# Mutating a minibinder against a Collimonas protein

The target is a carboxypeptidase regulatory-like domain-containing protein from Collimonas, and the sequence used here may be just one domain of it.

Target: MNKRTLFALSVLMSANLAFAADATQSRLQPTTSGVATYVSGGIGQDESTAIQQAAKDYSLTLEFVIKAAPKDEFTSDVQVKVSDAKHNSVLDTVSKGPFLLAQLPAGRYHIDAIKNGQTKAHDVTIKPGSHQHIMFEWSE

Starting binder, 76 residues: MTDEDWLEVQEFFDKVKHVLLRNSGSGDIIIDYEINDKEDIVKLYIEDPEEEKEVVMTFEEFKENKDFLFDYFTKQ

Folding the sequences together gives this model.
Amino acid sequence: MNKRTLFALSVLMSANLAFAADATQSRLQPTTSGVATYVSGGIGQDESTAIQQAAKDYSLTLEFVIKAAPKDEFTSDVQVKVSDAKHNSVLDTVSKGPFLLAQLPAGRYHIDAIKNGQTKAHDVTIKPGSHQHIMFEWSE
Amino acid sequence: MTDEDWLEVQEFFDKVKHVLLRNSGSGDIIIDYEINDKEDIVKLYIEDPEEEKEVVMTFEEFKENKDFLFDYFTKQ
């Protein structure tokens, strides 16, 4: 009886470590949808560093925070809706971490970031060579 | 811009952000920046209910003036 328990525990520990590493790599893969290429993440130190370094390859970096003392707190599960100047939806997704990177063609865009039913909006103009970092902050 | 140059802008923005958000009340604050690597331009933008502050400069001007810029953005 004790021998079976020991073997099962060893197998589970090994499987969990491999699965965790694979899941982290999968979350950093970009998605292409129509004109937009985007990735969201930044949970944990390694992923946060990687996604912030990747920002130079994207026209937009969106950061999501809750105001707190003594420091702001990262948040996630933010619904992000981006529309172009003709009011066409070009991105509609839910963030997988406190950062969302998006590559969009040059043009004017409207961004709605929605957390717990509260919308923060931002208009942005994307020019060739521009890389914009925008922080969305909620009080709660 | 090099990877080190890019990181320098990100670290400056994070430093300013931590000071402002720690010191602010419950009001909304917009803290944004833009880099245009074709024009070698950095724009820093901070808005709160009382005041708007904006600086546009070359990356070389940014590097030369970081201490002044930090004081400019974080002073009350």
């Amino acid at each position: 009886m004790n021998k079976r328990t020991l073997f099962a525990l060893s197998v589970l520990m090994s499987a969990n470590l491999a699965f965790a590493a694979d899941a982290t790599q999968s979350r950093l893969q970009p998605t292409t949808s129509g004109v937009a290429t985007y990735v969201s993440g930044g949970i944990g130190q390694d992923e946060s560093t990687a996604i912030q370094q990747a920002a130079k390859d994207y026209s937009l970096t969106l950061e999501f925070v809750i105001k707190a003392a003594p420091k702001d707190e990262f948040t996630s599960d933010v619904q992000v809706k981006v529309s172009d100047a003709k009011h066409n939806s070009v991105l509609d997704t839910v963030s997988k971490g406190p950062f969302l990177l998006a590559q969009l063609p040059a043009g004017r865009y409207h961004i709605d970031a929605i957390k717990n039913g509260q919308t923060k909006a931002h208009d942005v103009t994307i020019k060739p060579g521009s890389h914009q970092h925008i922080m969305f902050e909620w009080s709660e | 811009m090099t990877d080190e140059d890019w990181l320098e802008v990100q670290e400056f923005f994070d430093k300013v952000k931590h000071v402002l958000l720690r010191n602010s009340g419950s009001g909304d604050i917009i803290i944004d920046y833009e880099i245009n690597d074709k024009e070698d331009i950095v724009k820093l933008y901070i808005e709160d209910p009382e005041e708007e502050k904006e600086v546009v400069m070359t990356f070389e001007e940014f590097k030369e003036n970081k201490d002044f810029l930090f004081d400019y953005f974080t002073k009350q």

The site centers on the target strand running from S130 to W138, with neighboring strands, loops and a helix carrying A55 and K56. The binder lays its first strand alongside the target's, while its first helix reaches target K56, E63 and D72. All structures and binding effects here are computed, and none is an experimental measurement.

Mutant 1. If I31→M is made, the binder is predicted to bind the target better. Isoleucine rests against target M135, and methionine keeps that contact while adding a backbone hydrogen bond to it. Binder Y33 also gains a hydrogen bond to target H133. A flexible, unbranched side chain may let the strands settle closer. This becomes the running best.

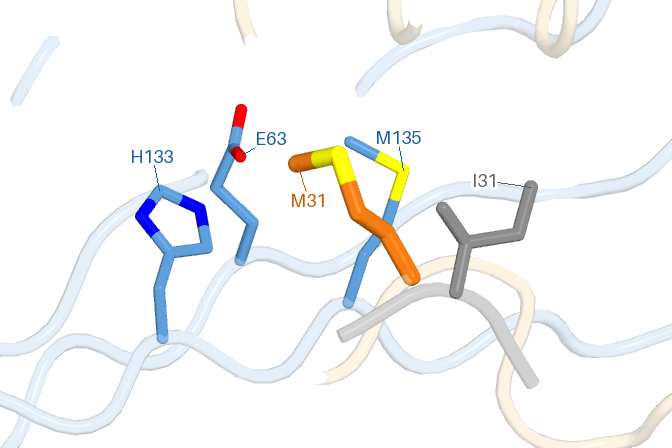
I31→M near target E63, H133 and M135, with the old side chain gray, the new one orange and target residues blue. Dashes in these pictures mark polar contacts in a single prediction; some don't hold up in repeat predictions, and the text doesn't count them.

Mutant 2. E11→D in the binder: likely a poorer binder than the running best. Neither acid holds a lasting contact with the target, yet the binder repositions and its D28 loses a salt bridge to target K120. Aspartate suits helices less well than glutamate, which could matter in this first helix.

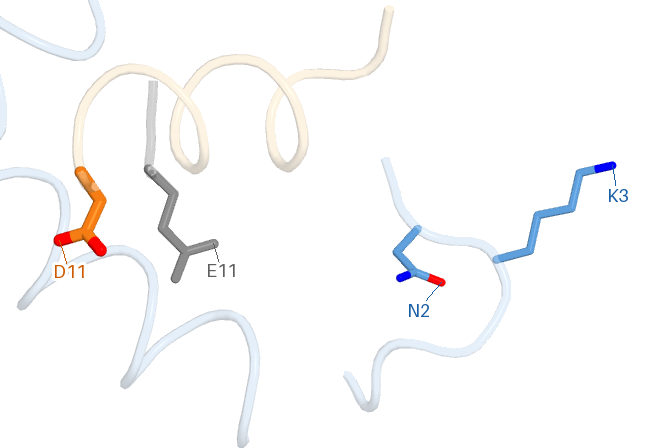
E11→D, with target N2 and K3.

Mutant 3. Introducing I30→F keeps the binder's predicted affinity about the same. Isoleucine only grazes target M135, whereas the ring lies against target H122, I134 and F136. However, the binder moves and its D37 loses a hydrogen bond to target H131, perhaps cancelling the gain. I30 stays.

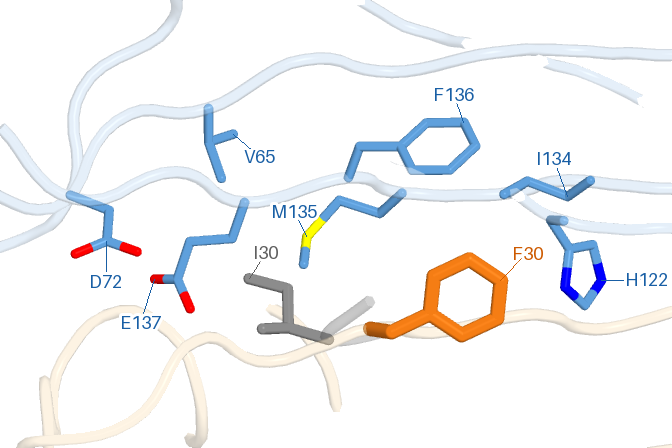
I30→F among target H122, I134, M135 and F136.

Mutant 4. If S24→V is engineered into this binder, the target is expected to find it a much looser partner. The serine's backbone hydrogen-bonds to target K67, while valine makes no stable contact. The binder shifts, losing the bond from its M31 to target M135 and the salt bridge from its D28 to target K120. This loop may need a small residue to hold its shape.

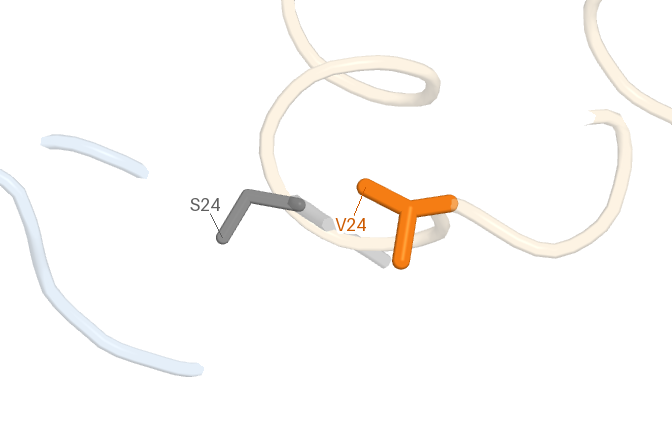
S24→V, with the old binder overlaid on the new pose and no target residue near enough to draw.

Mutant 5. With I29→V, the binder is predicted to bind worse. Isoleucine in this loop position brushes target M135 and F136, and valine nestles against target H122, I134 and F136. That looks like a gain, so the contacts do not explain the result.

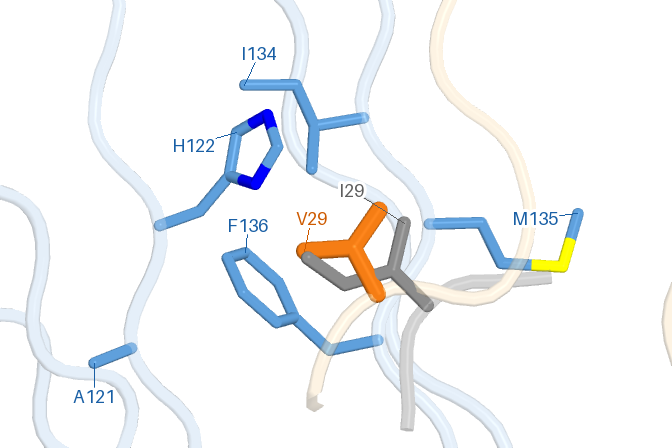
I29→V beside target H122, I134, M135 and F136.

Mutant 6. I30→W in the binder: likely weaker than the running best. In place of isoleucine's light touch on target M135, tryptophan meets target A121, H122 and F136 and hydrogen-bonds to H122. Binder D37 again loses its bond to target H131. Since phenylalanine is tolerated, the larger ring may be too bulky.

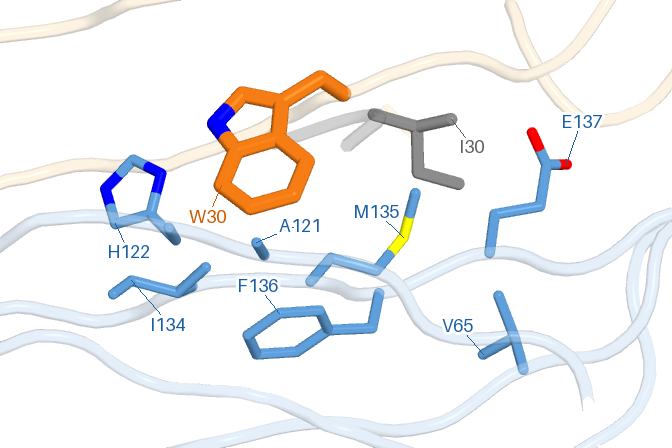
I30→W beside target A121, H122, M135 and F136.

Mutant 7. Introducing M31→T sharply lowers the predicted affinity. Threonine only skims target I134 and M135, giving up methionine's packing and backbone bond. The binder slips, and its L21 also leaves target M135. Threonine branches near the backbone like the original isoleucine, but is smaller and polar, which suggests this position wants a long nonpolar side chain.

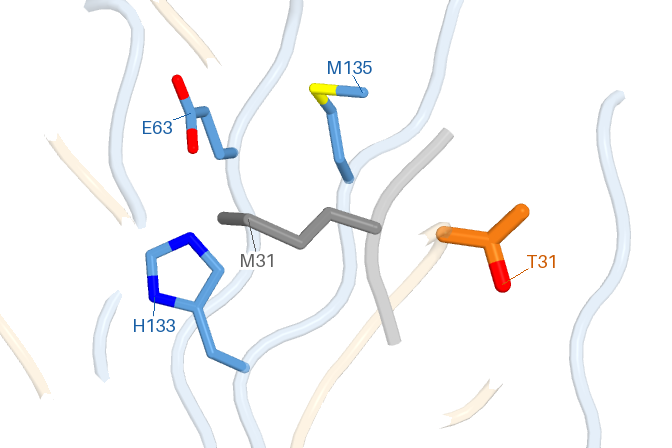
M31→T near target E63, H133 and M135.

Mutant 8. If E11→K and L21→V are engineered in together, the target is expected to find the binder a looser partner. Binder position 11 stays clear of the target. Leucine at 21 spans target D72 and M135, but the shorter valine reaches only D72. That lost nonpolar contact is a plausible cause, though the charge reversal could contribute.

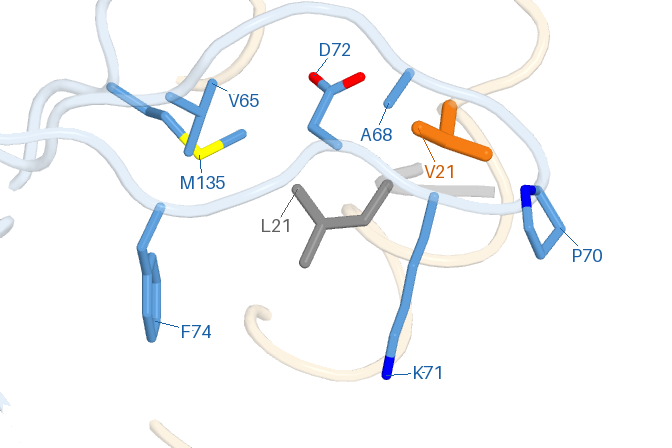
L21→V, with target V65, D72, F74 and M135.

Mutant 9. If W6→F and Y33→V are made, the binder is predicted to bind far worse. In the running best, W6 leans on target K56 and H131, while Y33 meets target H133 through packing and hydrogen bonds. The mutant cannot be placed on the target with confidence, so there are no new contacts to read, and neither mutation can be singled out.

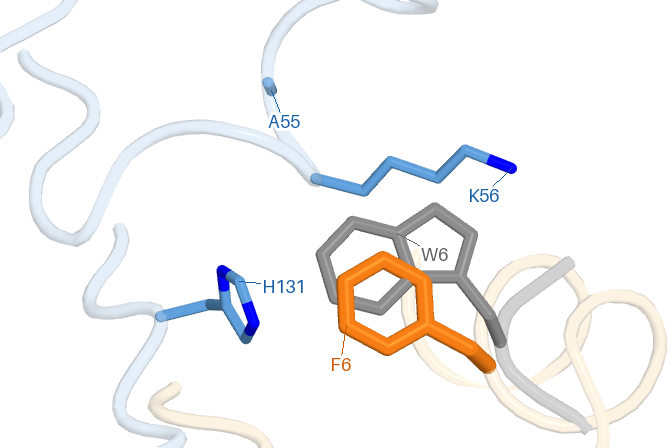
W6→F, with the mutant overlaid on the earlier design's pose beside target A55, K56 and H131.

Mutant 10. I30→A in the binder: likely a much poorer binder than the running best. Alanine loses even isoleucine's faint contact with target M135. Binder D37 lets go of target H131, but that also happens with the harmless phenylalanine. More probably, this strand position needs a medium to large hydrophobic side chain, perhaps partly to support the binder's own fold.

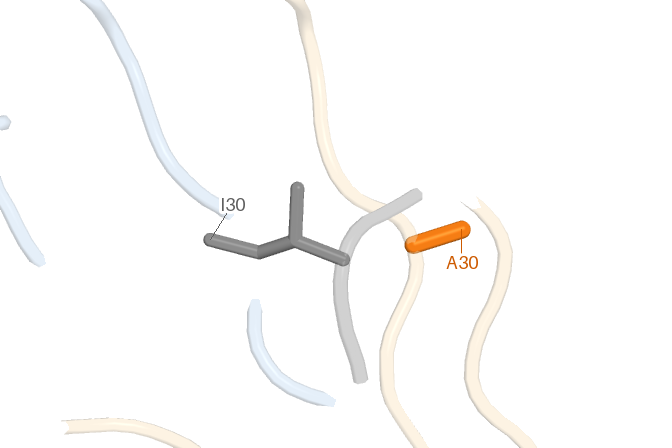
I30→A, with the old binder superimposed on the new pose and no target residue within drawing range.

Mutant 11. Introducing N36→D greatly lowers the modelled affinity. Asparagine hydrogen-bonds to the backbone of target P128 and touches G129. Aspartate instead forms a salt bridge with target K127, as does binder E34. An amide can donate a hydrogen bond to a backbone carbonyl and a carboxylate cannot, and the new charge pairs apparently fail to compensate.

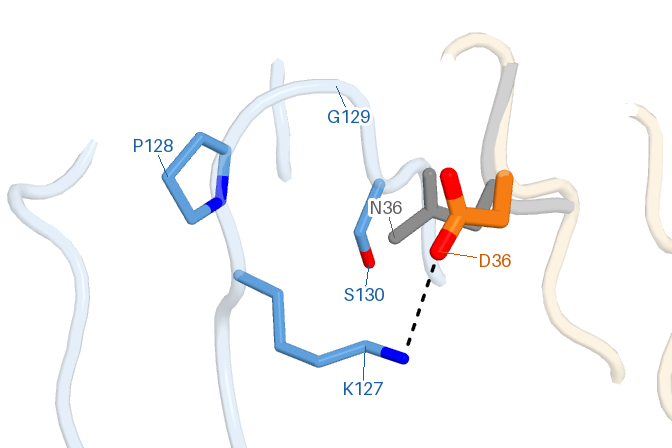
N36→D at target K127, P128, G129 and S130.

Mutant 12. With E11→K and S24→N engineered in, the target is expected to find this binder a looser partner. Position 11 again has no target contact, and asparagine, like valine before it, loses the backbone bond to target K67. That fits a preference for serine at 24, but the lysine may share the blame.

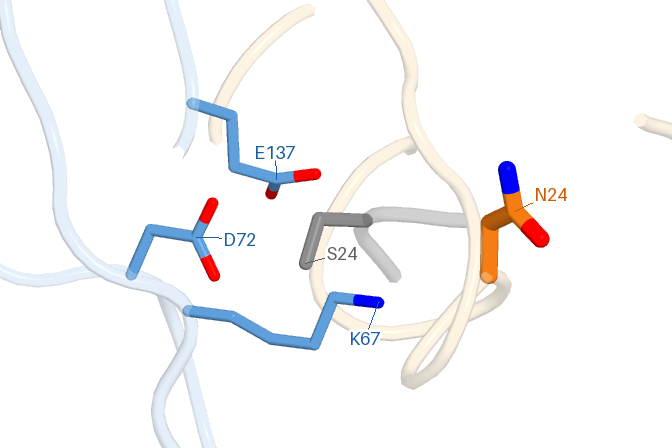
S24→N near target K67, D72 and E137.

Mutant 13. If I29→L and Y33→V are made, the binder is predicted to bind better. Where isoleucine brushes target M135 and F136, leucine lies against target E137 and hydrogen-bonds to it through the backbone, extending the strand pairing. Valine gives up tyrosine's side-chain bond to target H133 but keeps the backbone bond and packing. Binder Q10 now bonds to H133, and binder E39 pairs with target K127. The credit cannot be divided, and both mutations enter the running best.

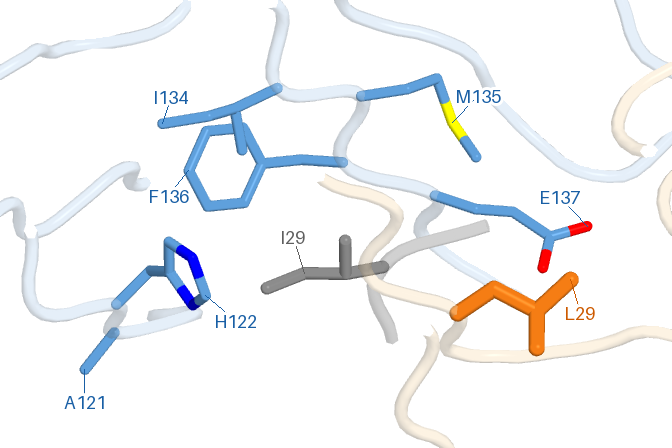
I29→L beside target M135, F136 and E137.

Mutant 14. L7→F in the binder: likely on par with the running best. Neither side chain at this helix position engages the target consistently. Binder N36 loses its bond to target P128 without evident cost, so that bond alone may not explain mutant 11. L7 stays.

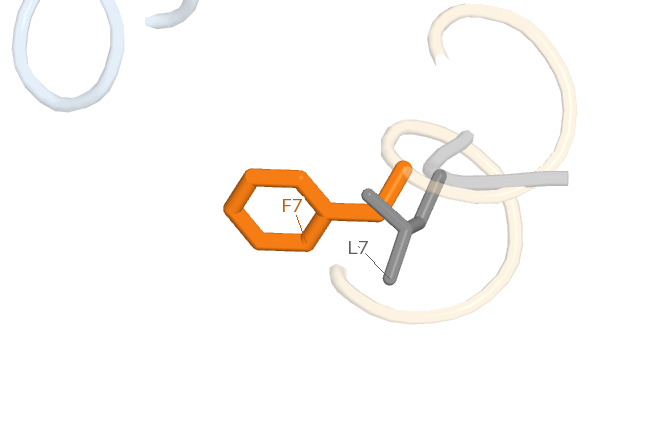
L7→F, with no target residue close enough to show.

Mutant 15. Introducing V33→M and E39→G lowers the predicted affinity. Binder residue 33 moves its backbone bond from target H133 to H131, suggesting that the strands slip out of register, and glycine forfeits the salt bridge to target K127. The binder's helix gains contacts at target Q52 and A55, but its L21 and D28 lose theirs at target E137. Either mutation could be responsible.

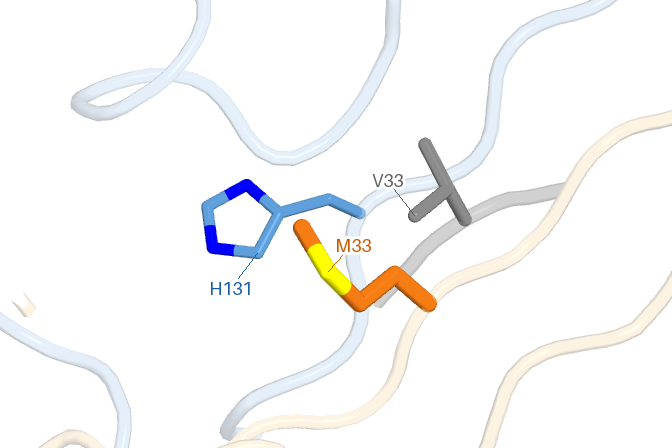
V33→M near target H131, with the old binder overlaid on the new pose.

Mutant 16. If N23→Q and I35→V are engineered in, the target is expected to find an essentially unchanged partner. Binder residue 23 loses touch with target A69 but keeps its backbone bond to target K67, and residue 35 keeps its own to target H131. Backbone bonds can plausibly survive such conservative swaps. Neither mutation is kept.

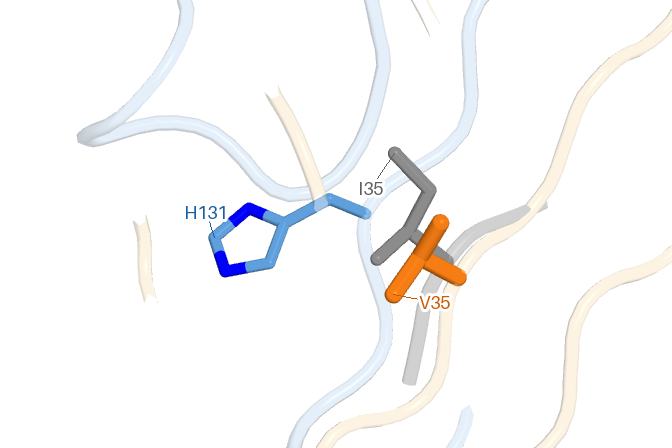
I35→V next to target H131.

Mutant 17. With S26→A, the binder is predicted to bind about equally well. Both small loop residues make only glancing contact with target K67 and E137, so the hydroxyl seems to add little. S26 stays.

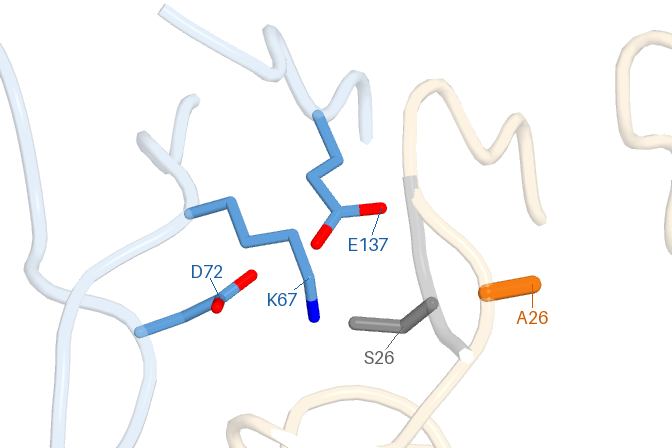
S26→A near target K67, D72 and E137.

Mutant 18. W6→F in the binder: likely level with the running best. Tryptophan here only grazes target K56, while phenylalanine sits against target K56 and H131. The running best already carries V33, so the pair from mutant 9 is tolerated alongside L29, perhaps because the longer strand pairing steadies the complex. W6 stays.

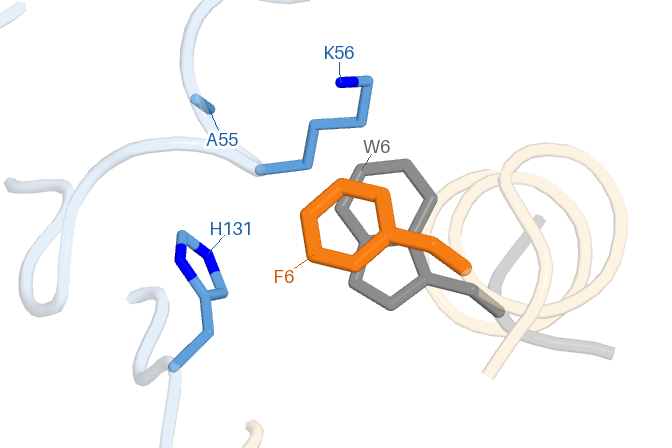
W6→F beside target A55, K56 and H131.

Mutant 19. Introducing D32→S raises the predicted affinity. Serine keeps aspartate's contact with target I134 but drops its hydrogen bonds to target H122 and Q132. Binder L21 and S24 gain backbone bonds to target K67, while binder D28 loses its bonds to target S139. Removing a charge from beside the nonpolar I134 may outweigh the losses. This becomes the running best.

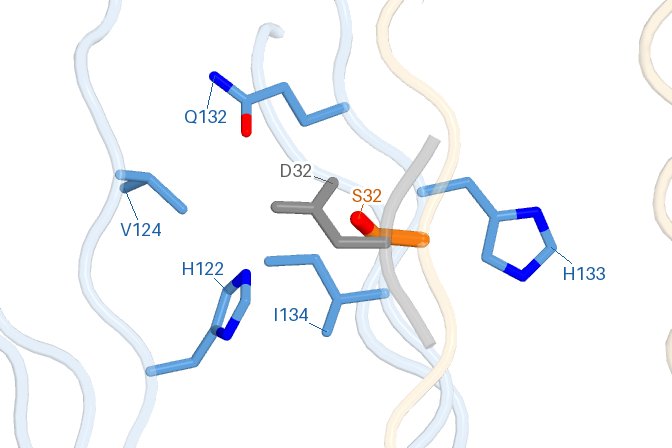
D32→S among target H122, Q132, H133 and I134.

The best design overall carries I29→L, I31→M, D32→S and Y33→V, and is predicted to bind far better than the starting binder.

Final binder: MTDEDWLEVQEFFDKVKHVLLRNSGSGDLIMSVEINDKEDIVKLYIEDPEEEKEVVMTFEEFKENKDFLFDYFTKQ

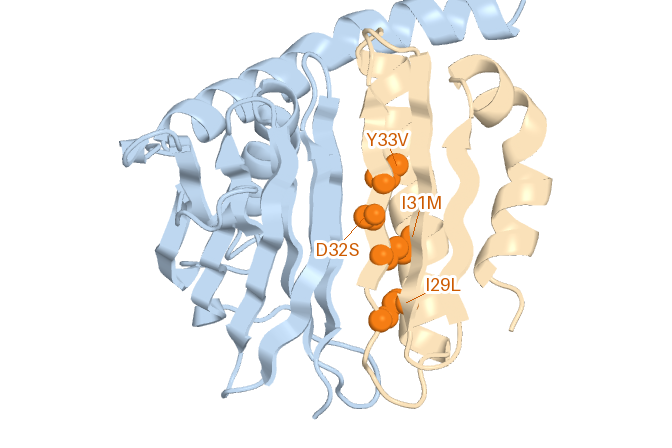
The final complex, with the target pale blue, the binder pale orange and side chains that differ from the start as orange spheres.

The predictions favor a binder that pairs its backbone along the target's strand: binder L29 with target E137, M31 with M135, V33 with H133, I35 with H131 and D37 with G129. On the binder, they favor methionine at 31, isoleucine or phenylalanine at 30, a small neutral residue at 32, and leucine at 29 together with valine at 33.

Around that core, the favored design keeps binder L21 against target M135, serine at 24 near target K67, and a neutral amide at 36. An aromatic ring at binder position 6 covers target K56 and H131. Salt bridges join binder D3, K17, D28 and E39 to target K56, E63, K120 and K127 respectively, though none is tested alone.

The predictions disfavor aspartate at binder positions 11 and 36, valine at 24 or 29, alanine or tryptophan at 30, and threonine at 31. Extra side-chain contacts do not reliably improve predicted binding, so the better guide is to preserve the strand pairing and choose side chains that fit around it.